User: The target is bacterial V-type ATP synthase subunit F: MKLAIIGERDFIWGFKGVGFSIFPVSDSSQVARALDAIGKGDYSLVYITETFAKAFLEKIDEVSKMAKVDITIIPGIQEKKLGLEKLRKIAIRAVGADIFSESQGVG

The starting antibody Fv, numbered sequentially along each chain (H: heavy, L: light), is: VH: QVQLVQSGAEVKKPGASVKVSCKVSGYLSTRSIIHWVRQAPGKGLEWMGGFVRIYGQAIYAQKFQGRVTMTEDTSTDTAYMELSSLRSEDTAVYYCATDPYKGPKTINFGPWGQGTLVTVSS VL: QSVVTQPPSVSAAPGQKVTISCSGSSSNIDYSGVSWYQQLPGTAPKLLIYDNNKRPSGIPDRFSGSKSGTSATLGITGLQTGDEADYYCGTDDYELQAYVFGGGTKLTVL

Predicted starting complex, target first:
């Protein structure tokens, strides 16, 4: 099972540590390139932040159908604390464990 | 103004471990990443990994996975990189560097520590 | 062999212009963009260019950067003997999930 996340660099970069491929984006051309890379890959589940998803809804649907990949839009990250809680829920759903807490000595 | 001050040079034998410290002075956002980069004598720069402060987790380059640990002690604002099972090819200058939270959209290393020479010899 | 390649050396006379290339791929330079670092002899690297073509405060405008597709270029005009250093490009690679540096380019000012 191969996981990816598309979104704001400072929000998604930590996902590298939990086995996601990350696709940082800051403009529309990067979003288009990220979606093209997803379409050519073998990803099972992909998350995209709402900030960048709105202008690409048709392309998201097209790539999802053509590559048989689940692309899920997740809320924006303006509030980092709320974003972290959503990241934990996404990771738990995807890999069955809260691996974000291991390196902080939760154990 | 962020400054990074590293611990002093070390000489180690093969098979030992080394722990390099990097003290952060000035404000550094919890959303920043503290990266570690090494440079063998006469060679180029090699990214080793980074500690993602907001998640309290490290991300390691595949080459070092299993031999390196990166941590931070928030009570002293000091980051650490520990490399175990040292070999002669681990002889290098080890740098810490930070990636600013806001501004640049590409990953870049603005502030760098002064470097710590680690020599591995029998 | 580095995933991102640079010429091993370049040289030019004081006052002249030099360019340093950085060649990568769609998974790194094309996607992520590039930063450039200057390393003077015996010192830590210093950020010279970020976001392909932007200079941090304190970097003179005779240093410039550009990116086209999978390649990037650092330009240095009005060469000075103090510019003699190693220059590295750096970028994020989404296939390797790692930050990668080019192999470095030694600039000699003759």
């Amino acid at each position: 099972m191969k996981l990816a996340i598309i979104g704001e660099r400072d929000f998604i970069w930590g996902f590298k540590g939990v086995g996601f491929s990350i696709f940082p984006v800051s403009d529309s051309s990067q979003v288009a390139r990220a979606l093209d890379a997803i379409g050519k890959g073998d990803y099972s589940l992909v998350y995209i932040t709402e900030t960048f998803a709105k202008a690409f809804l048709e392309k998201i649907d097209e790539v999802s159908k053509m590559a048989k990949v689940d692309i899920t839009i997740i809320p924006g990250i303006q509030e980092k604390k709320l974003g972290l809680e959503k990241l934990r829920k996404i990771a738990i759903r995807a890999v069955g464990a809260d691996i974000f807490s291991e390196s902080q000595g939760v154990g | 103004q962020v400054q990074l001050v590293q611990s002093g040079a070390e000489v180690k034998k093969p098979g030992a471990s080394v722990k390099v410290s990097c003290k952060v002075s000035g404000y550094l956002s919890t959303r920043s990443i503290i990266h570690w980069v090494r440079q063998a004598p006469g060679k180029g720069l090699e990214w080793m990994g980074g500690f993602v402060r907001i998640y309290g987790q490290a991300i390691y380059a595949q080459k070092f996975q299993g031999r390196v640990t990166m941590t931070e002690d928030t009570s002293t604002d000091t980051a650490y990189m520990e490399l175990s099972s040292l070999r002669s090819e681990d002889t290098a200058v080890y740098y810490c560097a930070t990636d600013p939270y806001k501004g640049p959209k590409t990953i870049n290393f603005g502030p760098w520590g002064q470097g710590t020479l680690v020599t591995v010899s029998s | 062999q580095s995933v991102v390649t640079q010429p091993p050396s370049v040289s030019a006379a004081p006052g002249q212009k030099v360019t340093i290339s950085c060649s990568g791929s769609s998974s790194n330079i094309d996607y992520s963009g590039v930063s450039w670092y200057q390393q003077l002899p015996g010192t830590a690297p210093k950020l010279l260019i970020y976001d392909n073509n932007k200079r941090p405060s304190g970097i003179p405008d005779r240093f410039s950067g550009s990116k086209s597709g999978t390649s990037a270029t650092l330009g240095i005009t009005g060469l000075q003997t103090g510019d003699e250093a190693d220059y590295y490009c750096g970028t994020d690679d989404y296939e390797l999930q790692a930050y990668v540096f080019g192999g470095g380019t030694k600039l000699t000012v003759l």

Reply: All structures and effects described here come from a predictive model, with no binding measurements behind them.

User: What does H:R31->Y do in CDR-H1?

Reply: The starting Fv has no reliable placement on the target, so H:R31 has no assignable partners. The mutation is predicted to destabilize the complex. The placement stays uncertain, leaving no contacts to explain why.

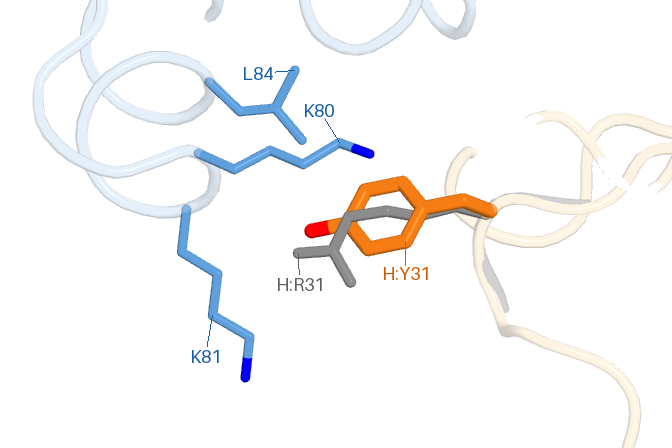
H:R31->Y near target K80, K81 and L84, with the old side chain gray, the new one orange and target residues blue. Each close-up shows one of several predicted models, with close polar atoms joined by dashes; the discussion ignores those that don't recur across predictions.

User: How about H:Y55->R in CDR-H2 with L:Y31->Q in CDR-L1?

Reply: Neither tyrosine has known partners yet. Replacing both is predicted to destabilize the complex. Two aromatic surfaces are gone, but without a dependable pose neither loss can be blamed.

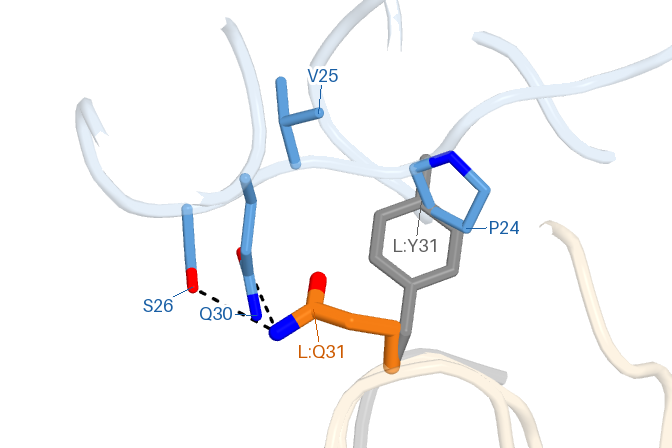
L:Y31->Q beside target P24, V25, S26 and Q30.

User: And H:Y55->F with H:I107->P in CDR-H3?

Reply: The original contacts are again unknown. This pair is predicted to destabilize the complex. It removes a hydroxyl and constrains a loop backbone, but the docking is too uncertain to say which matters.

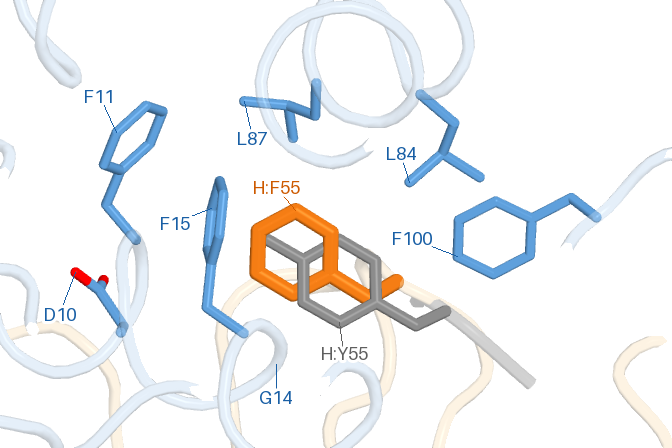
H:Y55->F among target D10, F11, G14, L84 and L87.

User: What about H:I107->Q with L:Y31->H?

Reply: Neither original residue can be placed against the target. These more polar replacements are predicted to destabilize the complex, and no clear binding mode emerges. The starting Fv remains the baseline.

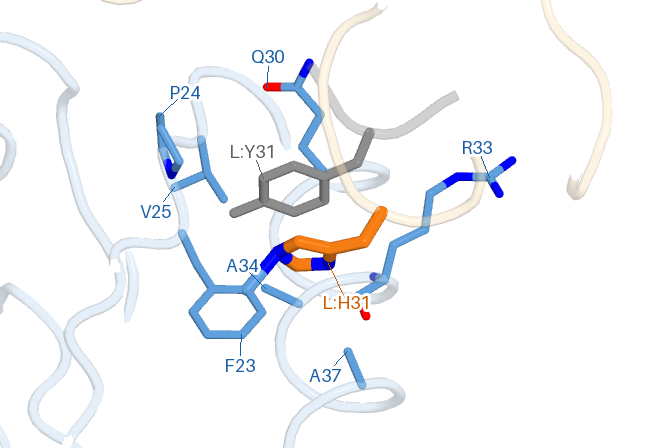
L:Y31->H near target F23, P24, Q30 and R33.

User: What happens with H:P104->S in CDR-H3?

Reply: The proline has no established contacts. Serine is predicted to stabilize the complex, and this mutant becomes the baseline. A credible pose appears, with H:S104 just grazing target S26. So light a touch explains little; removing the proline may instead let the loop take a better shape.

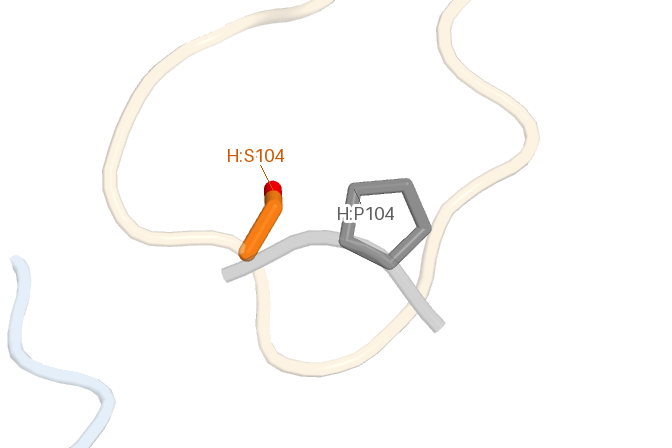
H:P104->S, with no target residue close enough to draw.

User: How does L:S32->D fare in CDR-L1?

Reply: The serine only brushes target Q30. Aspartate is predicted to destabilize the complex, and the pose becomes uncertain. A charge may be awkward to accommodate here, though that faint original contact offers little evidence.

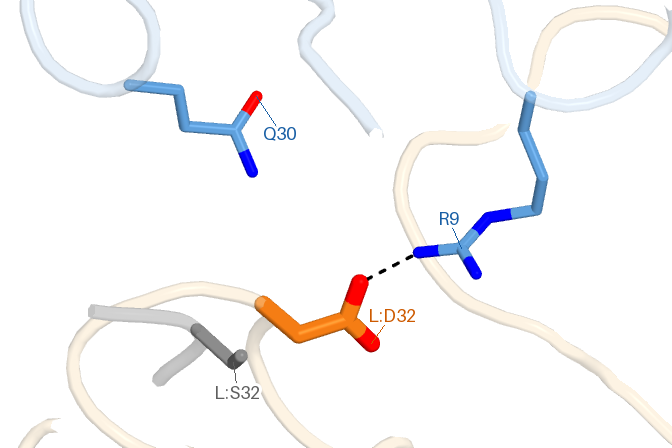
L:S32->D with target R9 and Q30.

User: What if H:R31->Y comes with H:P100->S in CDR-H3?

Reply: H:R31 now rests against target D10, while H:P100 has no consistent partner. The mutant is predicted to destabilize the complex severely, and it no longer docks convincingly. The proline might brace the loop, but its effect cannot be separated from the arginine's.

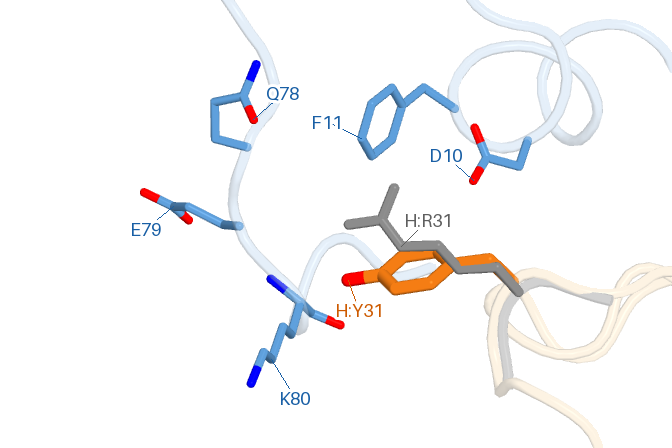
H:R31->Y near target D10, F11, E79 and K80.

User: What does L:Y94->S do in CDR-L3?

Reply: The tyrosine lies against target F23 and A37. A large destabilization of the complex is predicted, with no trustworthy pose left. Serine is probably too small and polar to cover that hydrophobic patch.

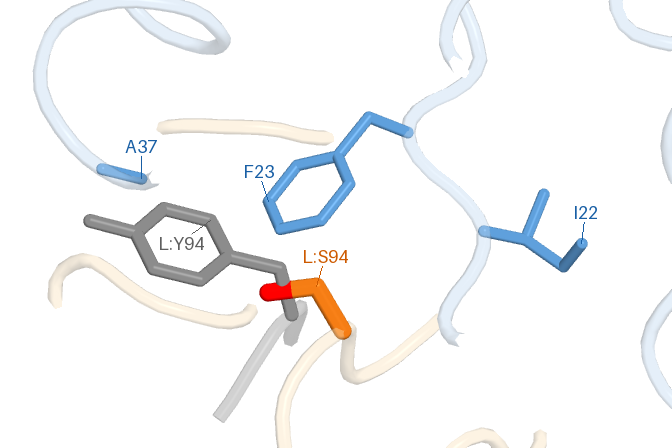
L:Y94->S beside target I22, F23 and A37.

User: And L:Y31->K?

Reply: This tyrosine hydrogen-bonds to the backbone of target P24 and nestles against Q30, R33 and A34. Lysine is predicted to destabilize the complex greatly, and the defined pose is lost. It lacks the ring and hydroxyl, as did the earlier glutamine and histidine in tyrosine's particular combination, and its positive charge may also suit target R33 poorly.

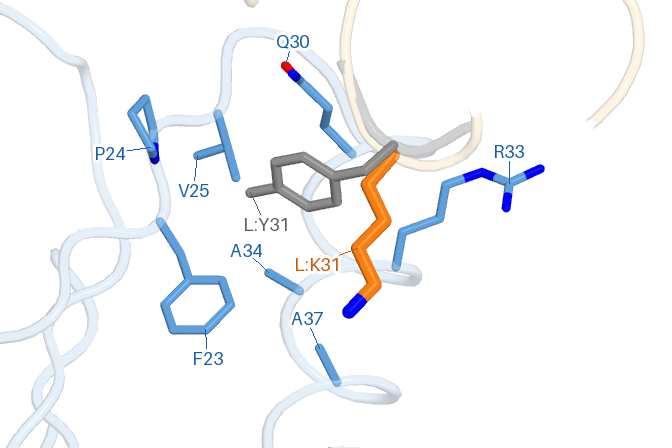
L:Y31->K near target P24, Q30, R33 and A34.

User: How about H:K105->R in CDR-H3 with L:D30->P in CDR-L1?

Reply: H:K105 forms a salt bridge with target D27 and a backbone hydrogen bond to Q30, while L:D30 pairs with target R33. Together the mutations are predicted to destabilize the complex sharply, leaving the docking unresolved. Arginine keeps its position's charge whereas proline cannot form a salt bridge, so the proline is the likelier cause, though it is not tested alone.

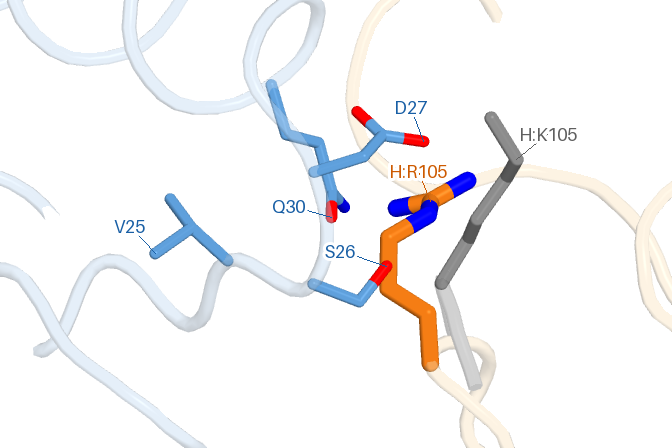
H:K105->R beside target S26, D27 and Q30.

User: What about H:S104->D?

Reply: The serine makes only glancing contact with target S26. Aspartate is predicted to destabilize the complex, and the placement turns unreliable. Simply lacking proline is therefore not enough; this position may prefer a small, uncharged side chain.

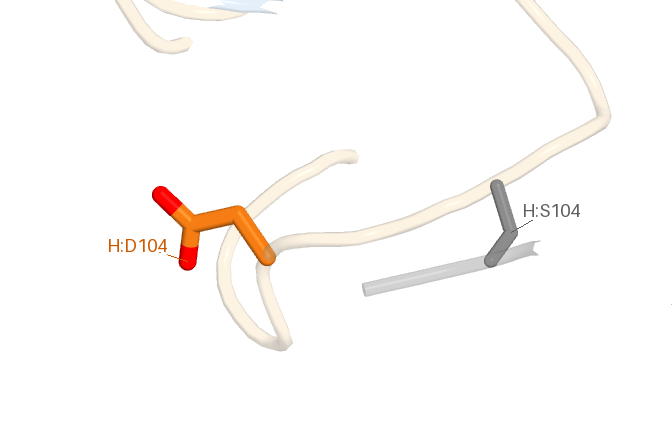
H:S104->D, with no target residue within drawing range.

User: What happens when H:R31->Y is paired with L:D92->F in CDR-L3?

Reply: H:R31 leans on target D10, and L:D92 forms a salt bridge with target R9. The pair is predicted to stabilize the complex strongly and becomes the baseline. H:Y31 contacts target D10, I77 and L84, while L:F92 settles against W13, I22 and P24. Burying hydrophobic surface plausibly outweighs the lost salt bridge. H:Y31 appeared in two unfavorable mutants, which hints that the phenylalanine matters more, but this comparison cannot divide the credit.

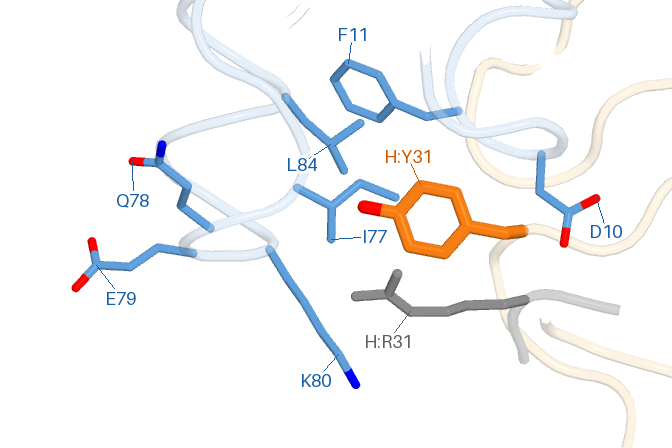
H:R31->Y among target D10, F11, I77, K80 and L84.

User: What does H:D99->N do in CDR-H3?

Reply: The aspartate forms a salt bridge with target R9. Its neutral counterpart is predicted to destabilize the complex. H:N99 only skims target R9 and D10, and a new contact between H:K105 and target S26 does not compensate. With the shape nearly unchanged, the negative charge is probably what counts.

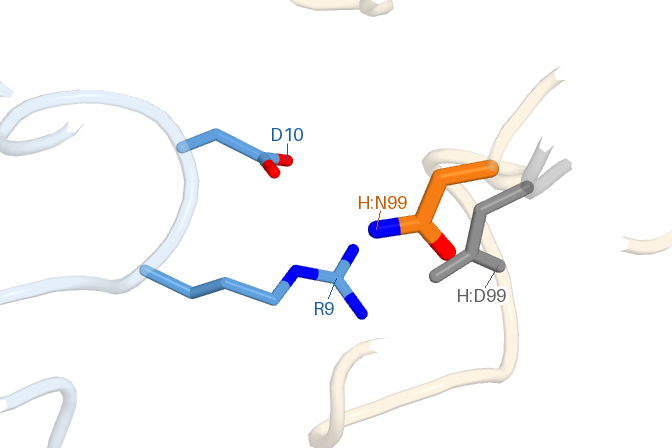
H:D99->N next to target R9 and D10.

User: And reverting with H:Y31->R and H:S104->P?

Reply: H:Y31 touches target D10, I77 and L84, and in this baseline H:S104 hydrogen-bonds to target R9. The double reversion is predicted to destabilize the complex. Arginine hardly reaches D10, and proline hardly reaches R9. H:K105 gains contact with target S26, but H:I107 leaves R9 and L:Q97 loses a backbone hydrogen bond to target K16, suggesting a wider shift. This mutant differs from the start only by L:F92 yet has a defined pose, so that residue alone seems enough to settle the docking.

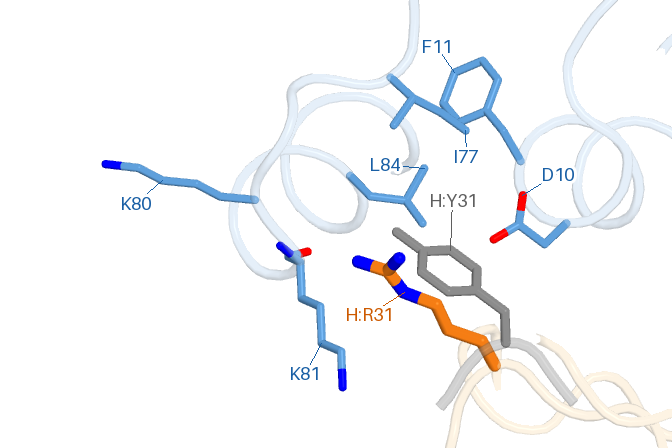
H:Y31->R near target D10, I77, K80 and L84.

User: How does H:Y31->D with L:F92->D fare?

Reply: The tyrosine covers target D10, I77 and L84, and the phenylalanine covers W13, I22 and P24. This mutant is predicted to destabilize the complex heavily. H:D31 scarcely touches the like-charged D10, and L:D92 regains its salt bridge with R9. Meanwhile H:I107 loses target R9 and L:Q97 loses target I22. A restored charge pair apparently cannot make up for so much lost packing.

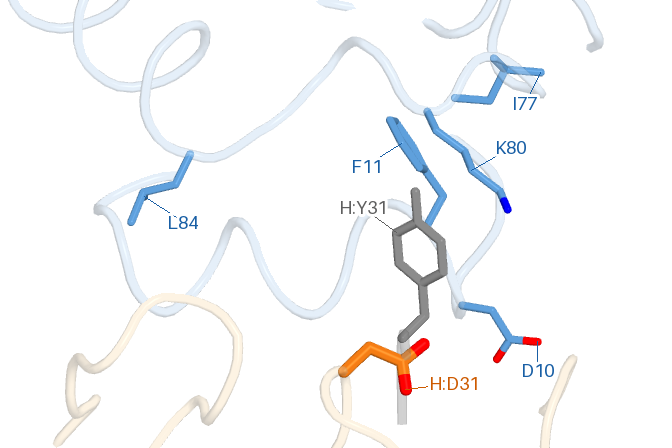
H:Y31->D near target D10, F11, I77 and L84.

User: What about H:I54->V in CDR-H2 with H:K102->E in CDR-H3?

Reply: H:I54 sits against target L84. H:K102 forms a salt bridge with target D10 but lies close to the positive R9. The combination is predicted to stabilize the complex and is adopted as the baseline. H:V54 now contacts target K81, while H:E102 lies near the negative D10. Relieving repulsion with R9 may help, but another like-charge pairing replaces it, so the contacts do not clearly explain the gain or assign it to either mutation.

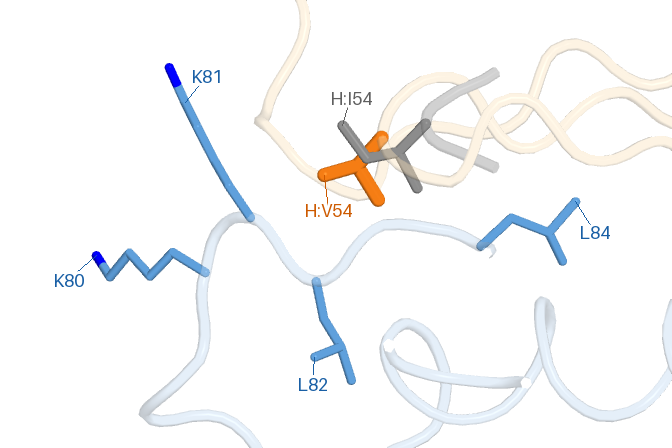
H:I54->V beside target K80, K81, L82 and L84.

User: What does H:Y31->P do?

Reply: The tyrosine now contacts target D10, F11, I77 and K80 and hydrogen-bonds to the backbones of E79 and K80. Proline is predicted to leave the stability of the complex about unchanged, so the baseline keeps tyrosine. H:P31 has no lasting target contact, while H:H35 gains one with target W13. That may compensate, or the tyrosine may contribute less than its contacts suggest.

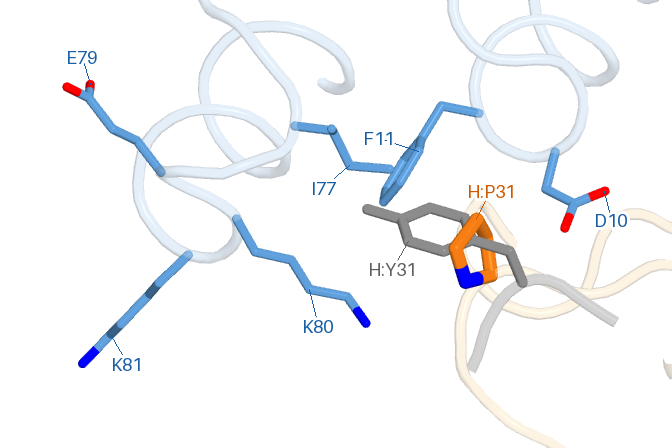
H:Y31->P near target D10, I77, E79 and K80.

User: Which design comes out best overall?

Reply: The baseline carrying H:R31->Y, H:I54->V, H:K102->E, H:P104->S and L:D92->F has a well-defined modelled interface and is predicted to form a much more stable complex than the start. Its sequence is: VH: QVQLVQSGAEVKKPGASVKVSCKVSGYLSTYSIIHWVRQAPGKGLEWMGGFVRVYGQAIYAQKFQGRVTMTEDTSTDTAYMELSSLRSEDTAVYYCATDPYEGSKTINFGPWGQGTLVTVSS VL: QSVVTQPPSVSAAPGQKVTISCSGSSSNIDYSGVSWYQQLPGTAPKLLIYDNNKRPSGIPDRFSGSKSGTSATLGITGLQTGDEADYYCGTFDYELQAYVFGGGTKLTVL

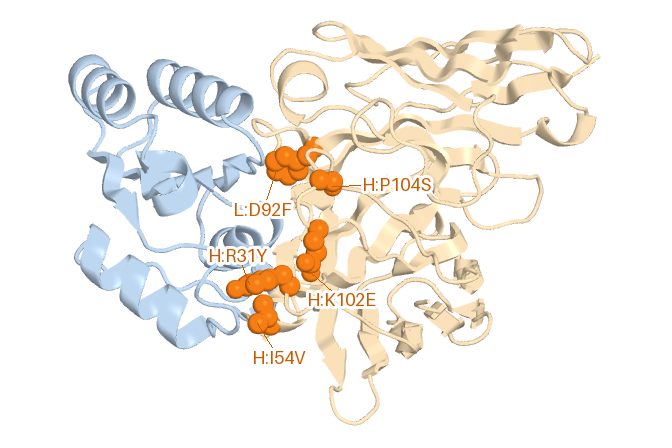
The whole final complex, with the target pale blue, the binder pale orange and side chains that differ from the start as orange spheres.

User: What does this target want from a binder?

Reply: The predictions favor aromatic cover for the target's hydrophobic patches: L:F92 on W13, I22 and P24, L:Y94 on F23 and A37, and L:Y31 along F23 to A34, with a hydrogen bond to the P24 backbone. They also favor a negative charge at H:D99 facing target R9, and the small, neutral H:S104 hydrogen-bonding to that same arginine.

L:D30 pairs with target R33, H:I107 lies against target R9 and W13, and H:Y55 contacts target G14 and L87. All three look worth keeping, although each is only changed alongside another residue. H:V54 and H:E102 are supported only as a pair, and H:Y31 can give way to proline despite its many contacts.

The predictions argue against small polar or charged replacements for the light-chain aromatics, against neutralizing H:D99, and against aspartate at H:S104 or L:S32. At L:F92, they favor hydrophobic packing over a second salt bridge to target R9.